The target is a Replication protein A 14 kDa subunit-like protein from Cnidaria, or possibly one domain of it.

Target sequence: MEAKQYVNGAMLSSNIGRSVCAIGKVTSMNPNGMGFQIMLADGKIVKVQLEEQLDEPLEGYVQLIARVNRDTSLTAQNLVSFGSGEIDLEIFNKTLNTMTTYPEFFSNVPGVA

Starting binder sequence: SVRPEQREDLIETLVLTVALANQLAVGPAAQLRNFLRQVHVPIARAFLGSEEKARRLVDELEYKRKEEGWSNEELAREAQRVFN

None of these binders was made or tested; their structures and binding effects are all predictions.

## Leu36 to Ile

The first mutant swapped Leu36 to Ile in the binder's third helix, where the leucine grazed the target's Thr95. The swap seemed inconsequential for predicted binding, and the starting design remained the running best. Isoleucine brushed the target's Phe92 as well as Thr95, but both contacts were probably too light to matter.

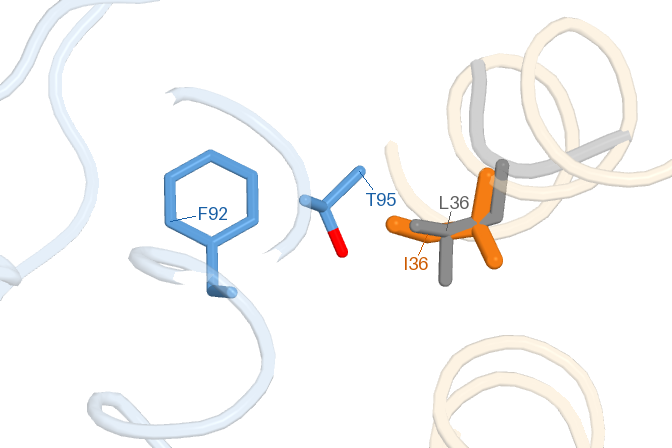
Leu36 to Ile beside Phe92 and Thr95, with the old side chain gray, the new one orange and the target's residues blue. These views use one predicted model apiece and draw its polar contacts as dashes; only those that persist from model to model count as bonds in the text.

## Gln6 to Tyr, Leu20 to Ile

Two swaps fell in the first helix: Gln6 to Tyr and Leu20 to Ile. The glutamine had lain against the target's Tyr102 and Phe105 and hydrogen-bonded to Glu104, while the leucine met Ile91 and Phe92. Predicted affinity fell steeply, and the pair was discarded. The new tyrosine kept only Tyr102, the isoleucine traded Phe92 for Asp88, and the binder's Val2 left Phe105. Losing a hydrogen bond and aromatic packing plausibly explained the fall, though neither swap could be blamed alone.

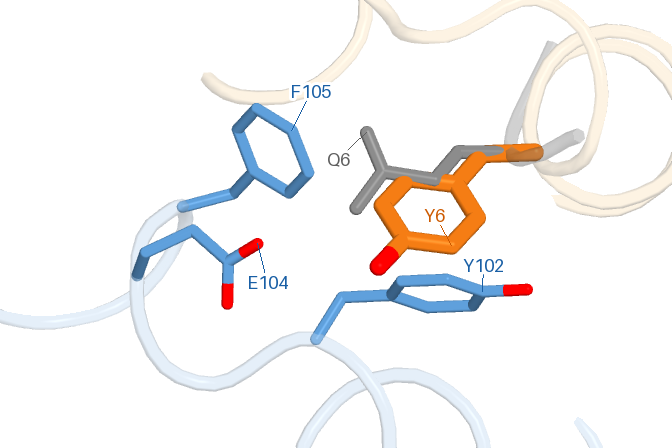
Gln6 to Tyr, with the target's Tyr102, Glu104 and Phe105.

## Pro28 to Lys, Ala29 to Ser

This mutant combined Pro28 to Lys, in the second helix, with Ala29 to Ser in the following loop. Both old residues rested on the target's Phe82, and the proline also on Val80. Of the two designs, the mutant was the better predicted binder, and it became the running best. Serine stayed on Phe82, while lysine skimmed the target from Val80 to Gly83. These light contacts did not explain the gain, although polar side chains may have suited a partly exposed edge.

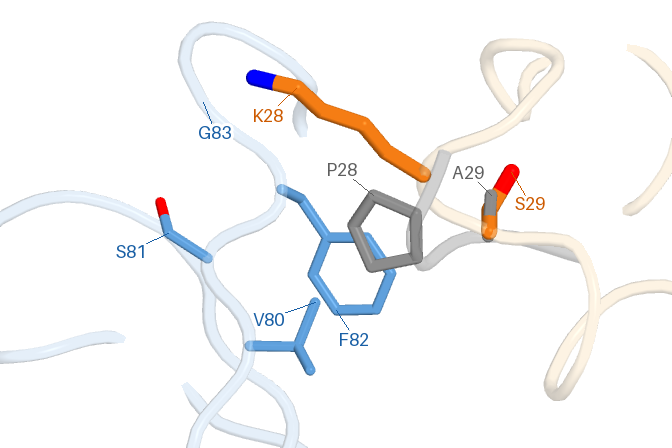
Pro28 to Lys and Ala29 to Ser, with the target's Val80, Ser81, Phe82 and Gly83.

## Lys28 to Leu

The swap of Lys28 to Leu replaced the side chain that had just skimmed that stretch of the target. The mutant was expected to bind less strongly than the running best, so lysine stayed. Leucine settled on the target's Phe82, but the binder's Ser29 lost that ring and its Glu12 no longer lay against Lys94. A branched hydrocarbon may have crowded its neighbor where flexible lysine could turn toward water.

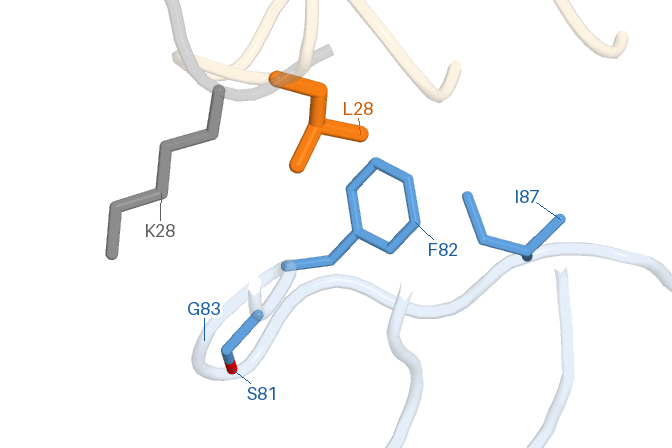
Lys28 to Leu, with the target's Ser81, Phe82, Gly83 and Ile87.

## Thr13 to Ala

In the first helix, Thr13 to Ala changed a residue that both touched and hydrogen-bonded to the target's Thr98. The modelled association deteriorated, and threonine was retained. Alanine still reached Thr98 but had no hydroxyl to offer, so the missing hydrogen bond was the likely cost.

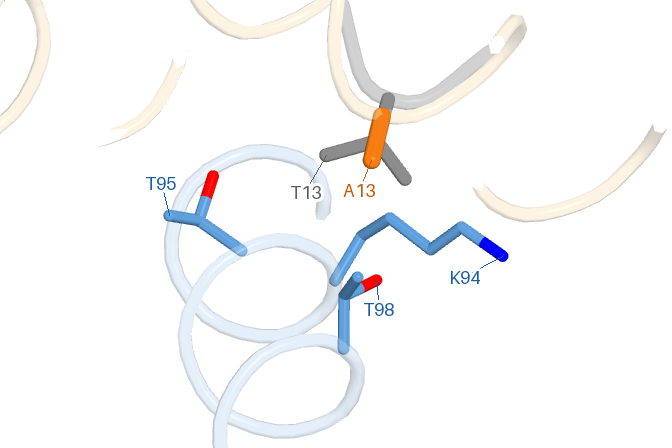
Thr13 to Ala, with the target's Lys94, Thr95 and Thr98.

## Val2 to Arg, Leu16 to Glu

Val2 to Arg, in the opening loop, came with Leu16 to Glu in the first helix. Valine had touched the target's Phe105, and leucine its Ile91. The mutant was predicted to be a far looser partner and was dropped. Both contacts survived, and Glu16 formed a salt bridge to the target's Lys94, but the binder's Asp9 lost its own bridge to that lysine and Glu12 lost its packing there. A third acid may have competed for one positive charge while sitting poorly against Ile91, though Arg2 could also have contributed.

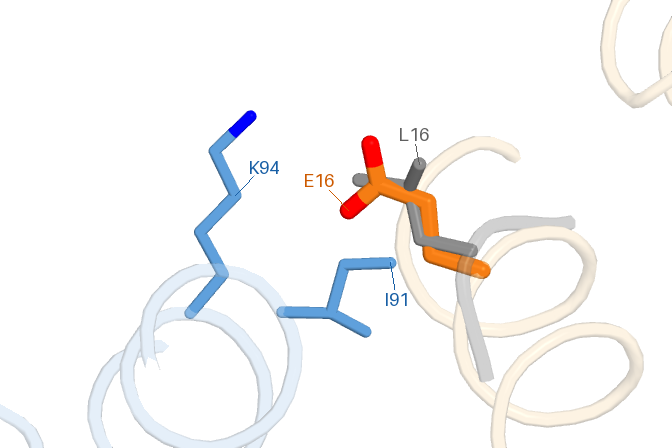
Leu16 to Glu, with the target's Ile91 and Lys94.

## Leu24 to Pro

In the second helix, Leu24 to Pro removed a glancing contact with the target's Ile87. The swap appeared favorable to predicted binding and joined the running best. Proline made no lasting contact itself, but the binder's Gln23 gained a hydrogen bond to the target's Asp88 backbone, and Ala25 reached Phe82 and Gly85. The binder's Gln38 and Val39 let go of Pro110 and Phe106, respectively. Proline restricts the backbone, and it probably helped by positioning its neighbors.

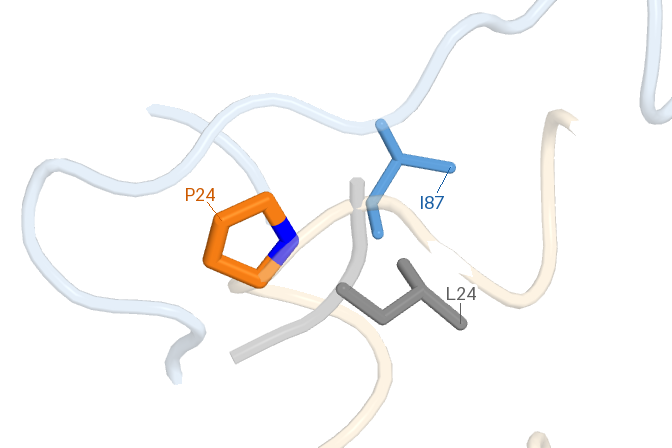
Leu24 to Pro, with the target's Ile87.

## Leu32 to Phe, Pro42 to Ala

The third helix received Leu32 to Phe and Pro42 to Ala. Leucine had sat among the target's Tyr6, Ile23, Phe82 and Phe92, with a backbone hydrogen bond to Tyr6, and proline lay on Phe106. Predicted affinity rose, and both swaps were carried forward.

Phenylalanine kept all the leucine's contacts and added Ile87, while alanine stayed on Phe106. The binder's Leu10 gained Phe106, Gln23 bonded to the Glu86 backbone, Gln31 moved from Tyr6 to Val112, and Phe35 lost Leu96. The ring may have filled the hydrophobic pocket better, and alanine may have relaxed the helix, but their effects were not separated.

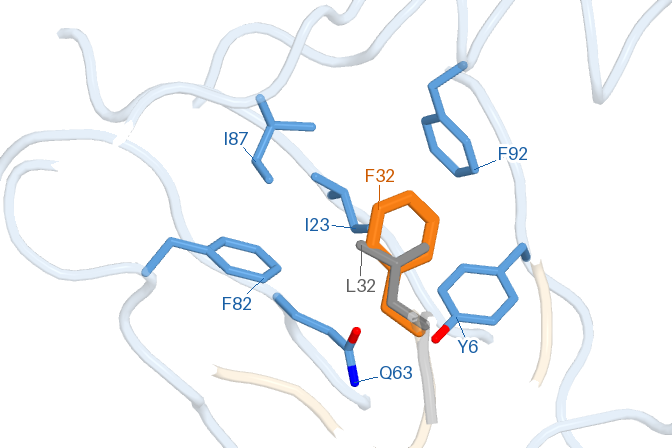
Leu32 to Phe, with the target's Tyr6, Ile23, Gln63, Phe82, Ile87 and Phe92.

## Val2 to Ile, Gln31 to Thr

Val2 to Ile was paired with Gln31 to Thr in the third helix; the old residues touched the target's Phe105 and Val112, respectively. Neither the mutant nor the running best emerged as the better predicted binder, and the swaps were left behind. Both contacts persisted, and threonine hydrogen-bonded to the target's Gln63. That gain may have been offset as the binder's Asp9 lost its bridge to Lys94 and Leu10 left Tyr102.

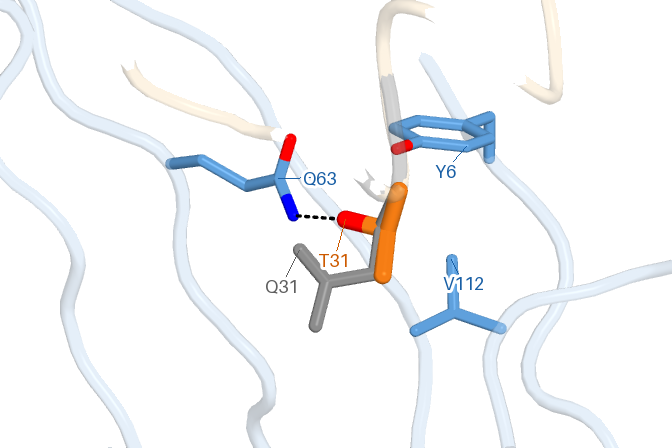
Gln31 to Thr, with the target's Tyr6, Gln63 and Val112.

## Gln31 to Met

Gln31 to Met altered the same neighbor of the target's Val112, this time alone. The mutant was computed to bind about as strongly as the running best, which stood. Methionine turned to the target's Tyr6, Cys21 and Ile65, while the binder's Phe35 lost Thr95. The position seemed to accept polar and nonpolar side chains alike.

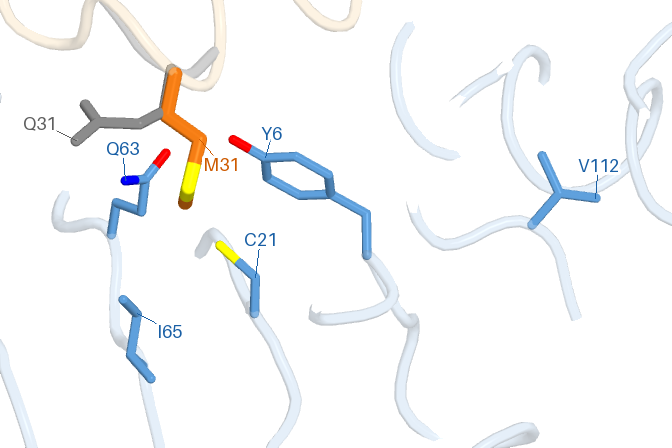
Gln31 to Met, with the target's Tyr6, Cys21, Gln63, Ile65 and Val112.

## Ala25 to Glu, Ala42 to Pro

Ala25 to Glu changed a second-helix residue lying on the target's Gly85, and Ala42 to Pro restored the original residue over Phe106. The predicted association weakened, and both alanines stayed. The direct contacts remained, and the binder's Thr13 gained Thr95, but Leu10 lost Phe106, Phe32 lost Ile87, and Gln31 returned from Val112 to Tyr6. These last shifts undid contacts that had arrived with Phe32 and Ala42, hinting that proline distorted the helix. Glutamate could equally have been unwelcome near the target's Glu86.

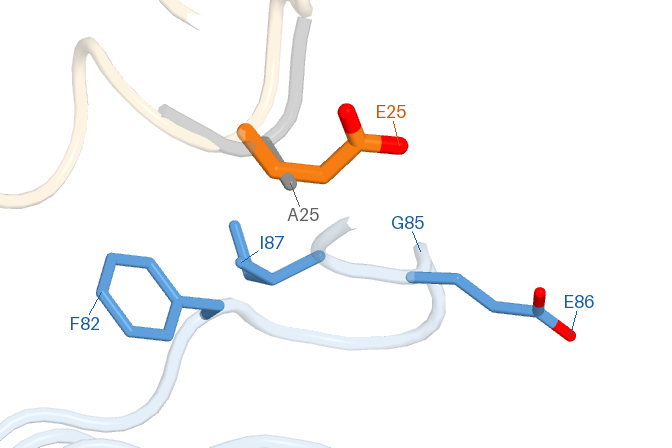
Ala25 to Glu, with the target's Phe82, Gly85, Glu86 and Ile87.

## Arg45 to Glu

Arg45 to Glu reversed a charge in the third helix, where arginine just reached the target's Asn108. The mutant was modelled as an essentially unchanged partner and was not adopted. Glutamate found no stable contact, and the binder's Phe35 slipped off Thr95. The position was probably too peripheral for its charge to count.

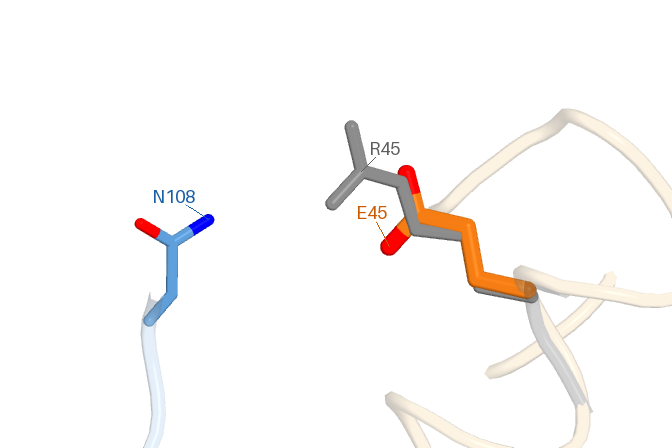
Arg45 to Glu, with the target's Asn108.

## Gln23 to Met

Gln23 to Met replaced the binder loop residue that hydrogen-bonded to the backbone of the target's Glu86 and Asp88. The swap appeared to matter little for predicted binding, and glutamine stayed. Methionine gave up both bonds and simply leaned on Glu86. Exposed hydrogen bonds compete with water, so these may have been worth little.

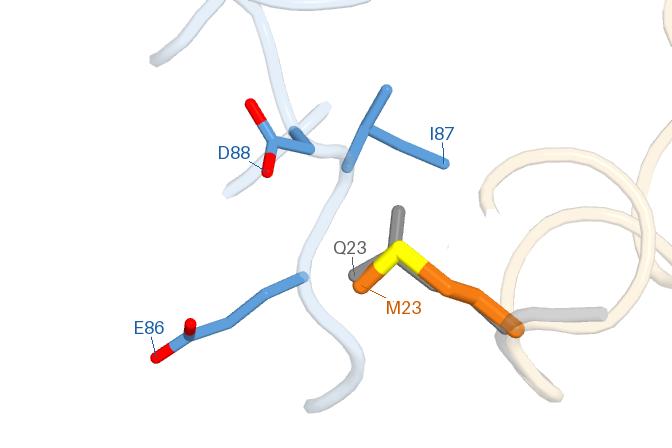
Gln23 to Met, with the target's Glu86, Ile87 and Asp88.

## Gln38 to Leu

In the third helix, Gln38 to Leu changed a residue resting on the target's Val109 and Pro110. Predicted affinity stayed about level, leaving the running best in place. Leucine met the same residues, suggesting that glutamine's own carbon chain had already supplied the useful packing.

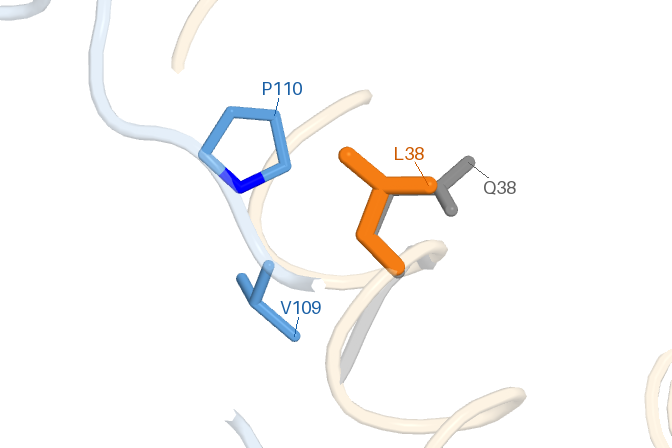
Gln38 to Leu, with the target's Val109 and Pro110.

## Phe32 to Lys, Arg45 to Met

This mutant joined Phe32 to Lys, in the target's pocket of Tyr6, Ile23, Phe82, Ile87 and Phe92, with Arg45 to Met beside Asn108. The running best was the better predicted binder of the two and was kept.

Lysine retained Ile23 and Phe82 and hydrogen-bonded to Gln63, but lost Tyr6, Ile87 and Phe92; methionine held no contact. Nearby, the binder's Val26 and Gln31 gained contacts while Leu20, Gln23 and Lys28 lost some. Since position 45 had tolerated glutamate, a charge in the hydrophobic pocket was the likelier cause, though it was not tried alone.

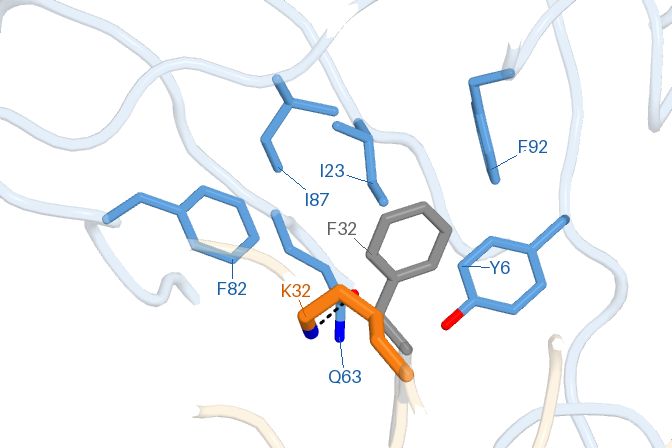
Phe32 to Lys, with the target's Tyr6, Ile23, Gln63, Phe82, Ile87 and Phe92.

## Leu16 to Tyr

Leu16 to Tyr enlarged a first-helix residue that now lay against the target's Ile91 and Lys94. The mutant was expected to bind about as well as the running best and was set aside. Tyrosine touched the same pair, so the site apparently had room for a ring without rewarding it.

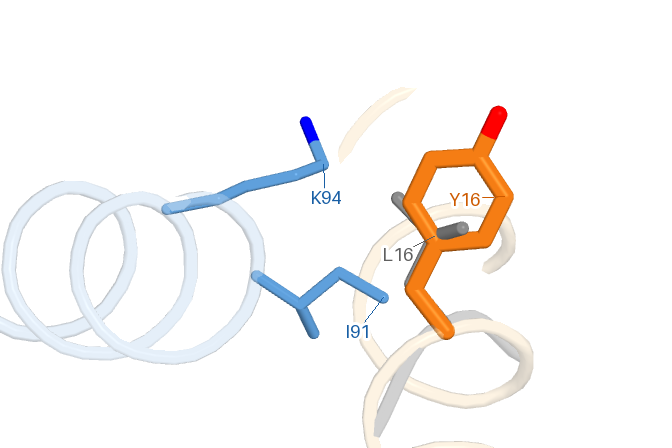
Leu16 to Tyr, with the target's Ile91 and Lys94.

## Asn34 to Ser

Asn34 to Ser shortened a third-helix residue that brushed the target's Pro110. The modelled association held, and asparagine was retained. Serine made no persistent contact, which suggested that the original touch had contributed little.

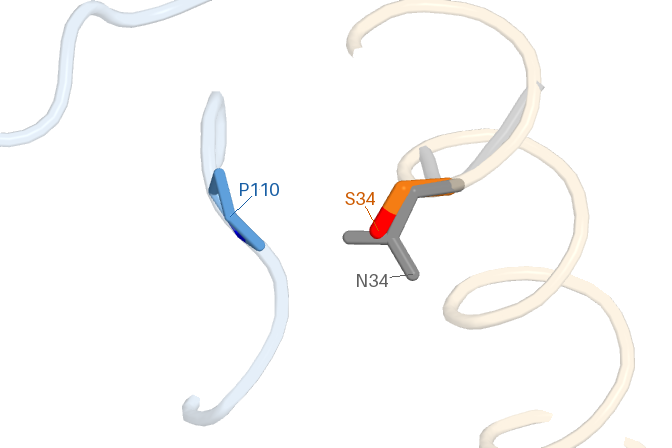
Asn34 to Ser, with the target's Pro110.

## Leu16 to Lys, Gln23 to Phe

Leu16 to Lys, over the target's Ile91 and Lys94, accompanied Gln23 to Phe, at the backbone hydrogen bonds to Glu86 and Asp88. The mutant was predicted to be neither a tighter nor a looser partner, and neither swap was kept. Lysine preserved the leucine's contacts, probably through its long hydrocarbon stem. Phenylalanine had no settled partner, again suggesting that the glutamine's bonds were dispensable.

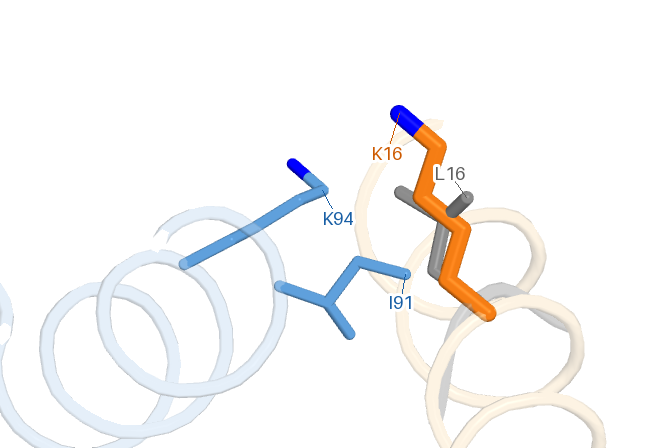
Leu16 to Lys, with the target's Ile91 and Lys94.

## What the target wanted

The best design overall carried Leu24 to Pro, Pro28 to Lys, Ala29 to Ser, Leu32 to Phe and Pro42 to Ala. It was predicted to bind far better than the starting design, with a confidently modelled interface.

Final binder sequence: SVRPEQREDLIETLVLTVALANQPAVGKSAQFRNFLRQVHVAIARAFLGSEEKARRLVDELEYKRKEEGWSNEELAREAQRVFN

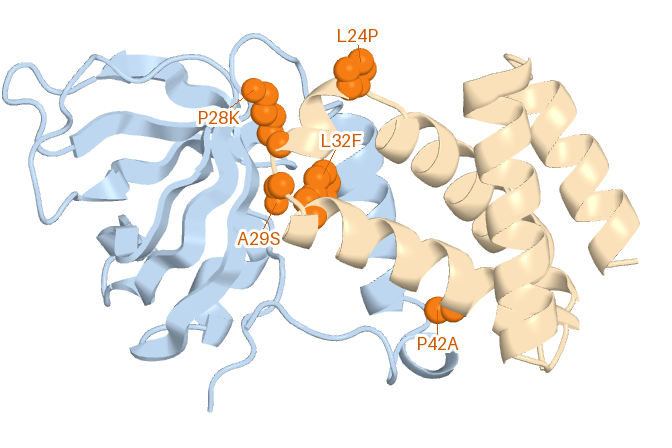
The final complex, with the target pale blue, the binder pale orange and the side chains that differ from the start as orange spheres.

The predictions favored a hydrophobic core with well-placed polar partners. In the binder's third helix, Phe32 filled the pocket between the target's Tyr6 and Phe92, Phe35 and Val39 covered Thr95 and Met99, and Ala42, Ile43 and Ala46 met Phe106 or Phe105. In its first helix, Leu10 and Leu20 supplied nonpolar packing, Gln6 bonded to Glu104, and Asp9 and Glu12 paired with Lys94. Several of these residues were never varied, so their roles rested on modelled contacts alone.

Single swaps gave the clearest predicted preferences: hydroxyl-bearing threonine over alanine at binder position 13, proline over leucine at 24, and lysine over leucine at 28. Positions 23, 31, 34, 36, 38 and 45 tolerated change without gain, and position 16 accepted leucine, tyrosine or lysine.

On the weaker evidence of paired swaps, the predictions favored serine at 29 and argued against a charge in the pocket at 32. They also favored avoiding Tyr6 with Ile20, Arg2 with Glu16, and Glu25 with Pro42 in the binder.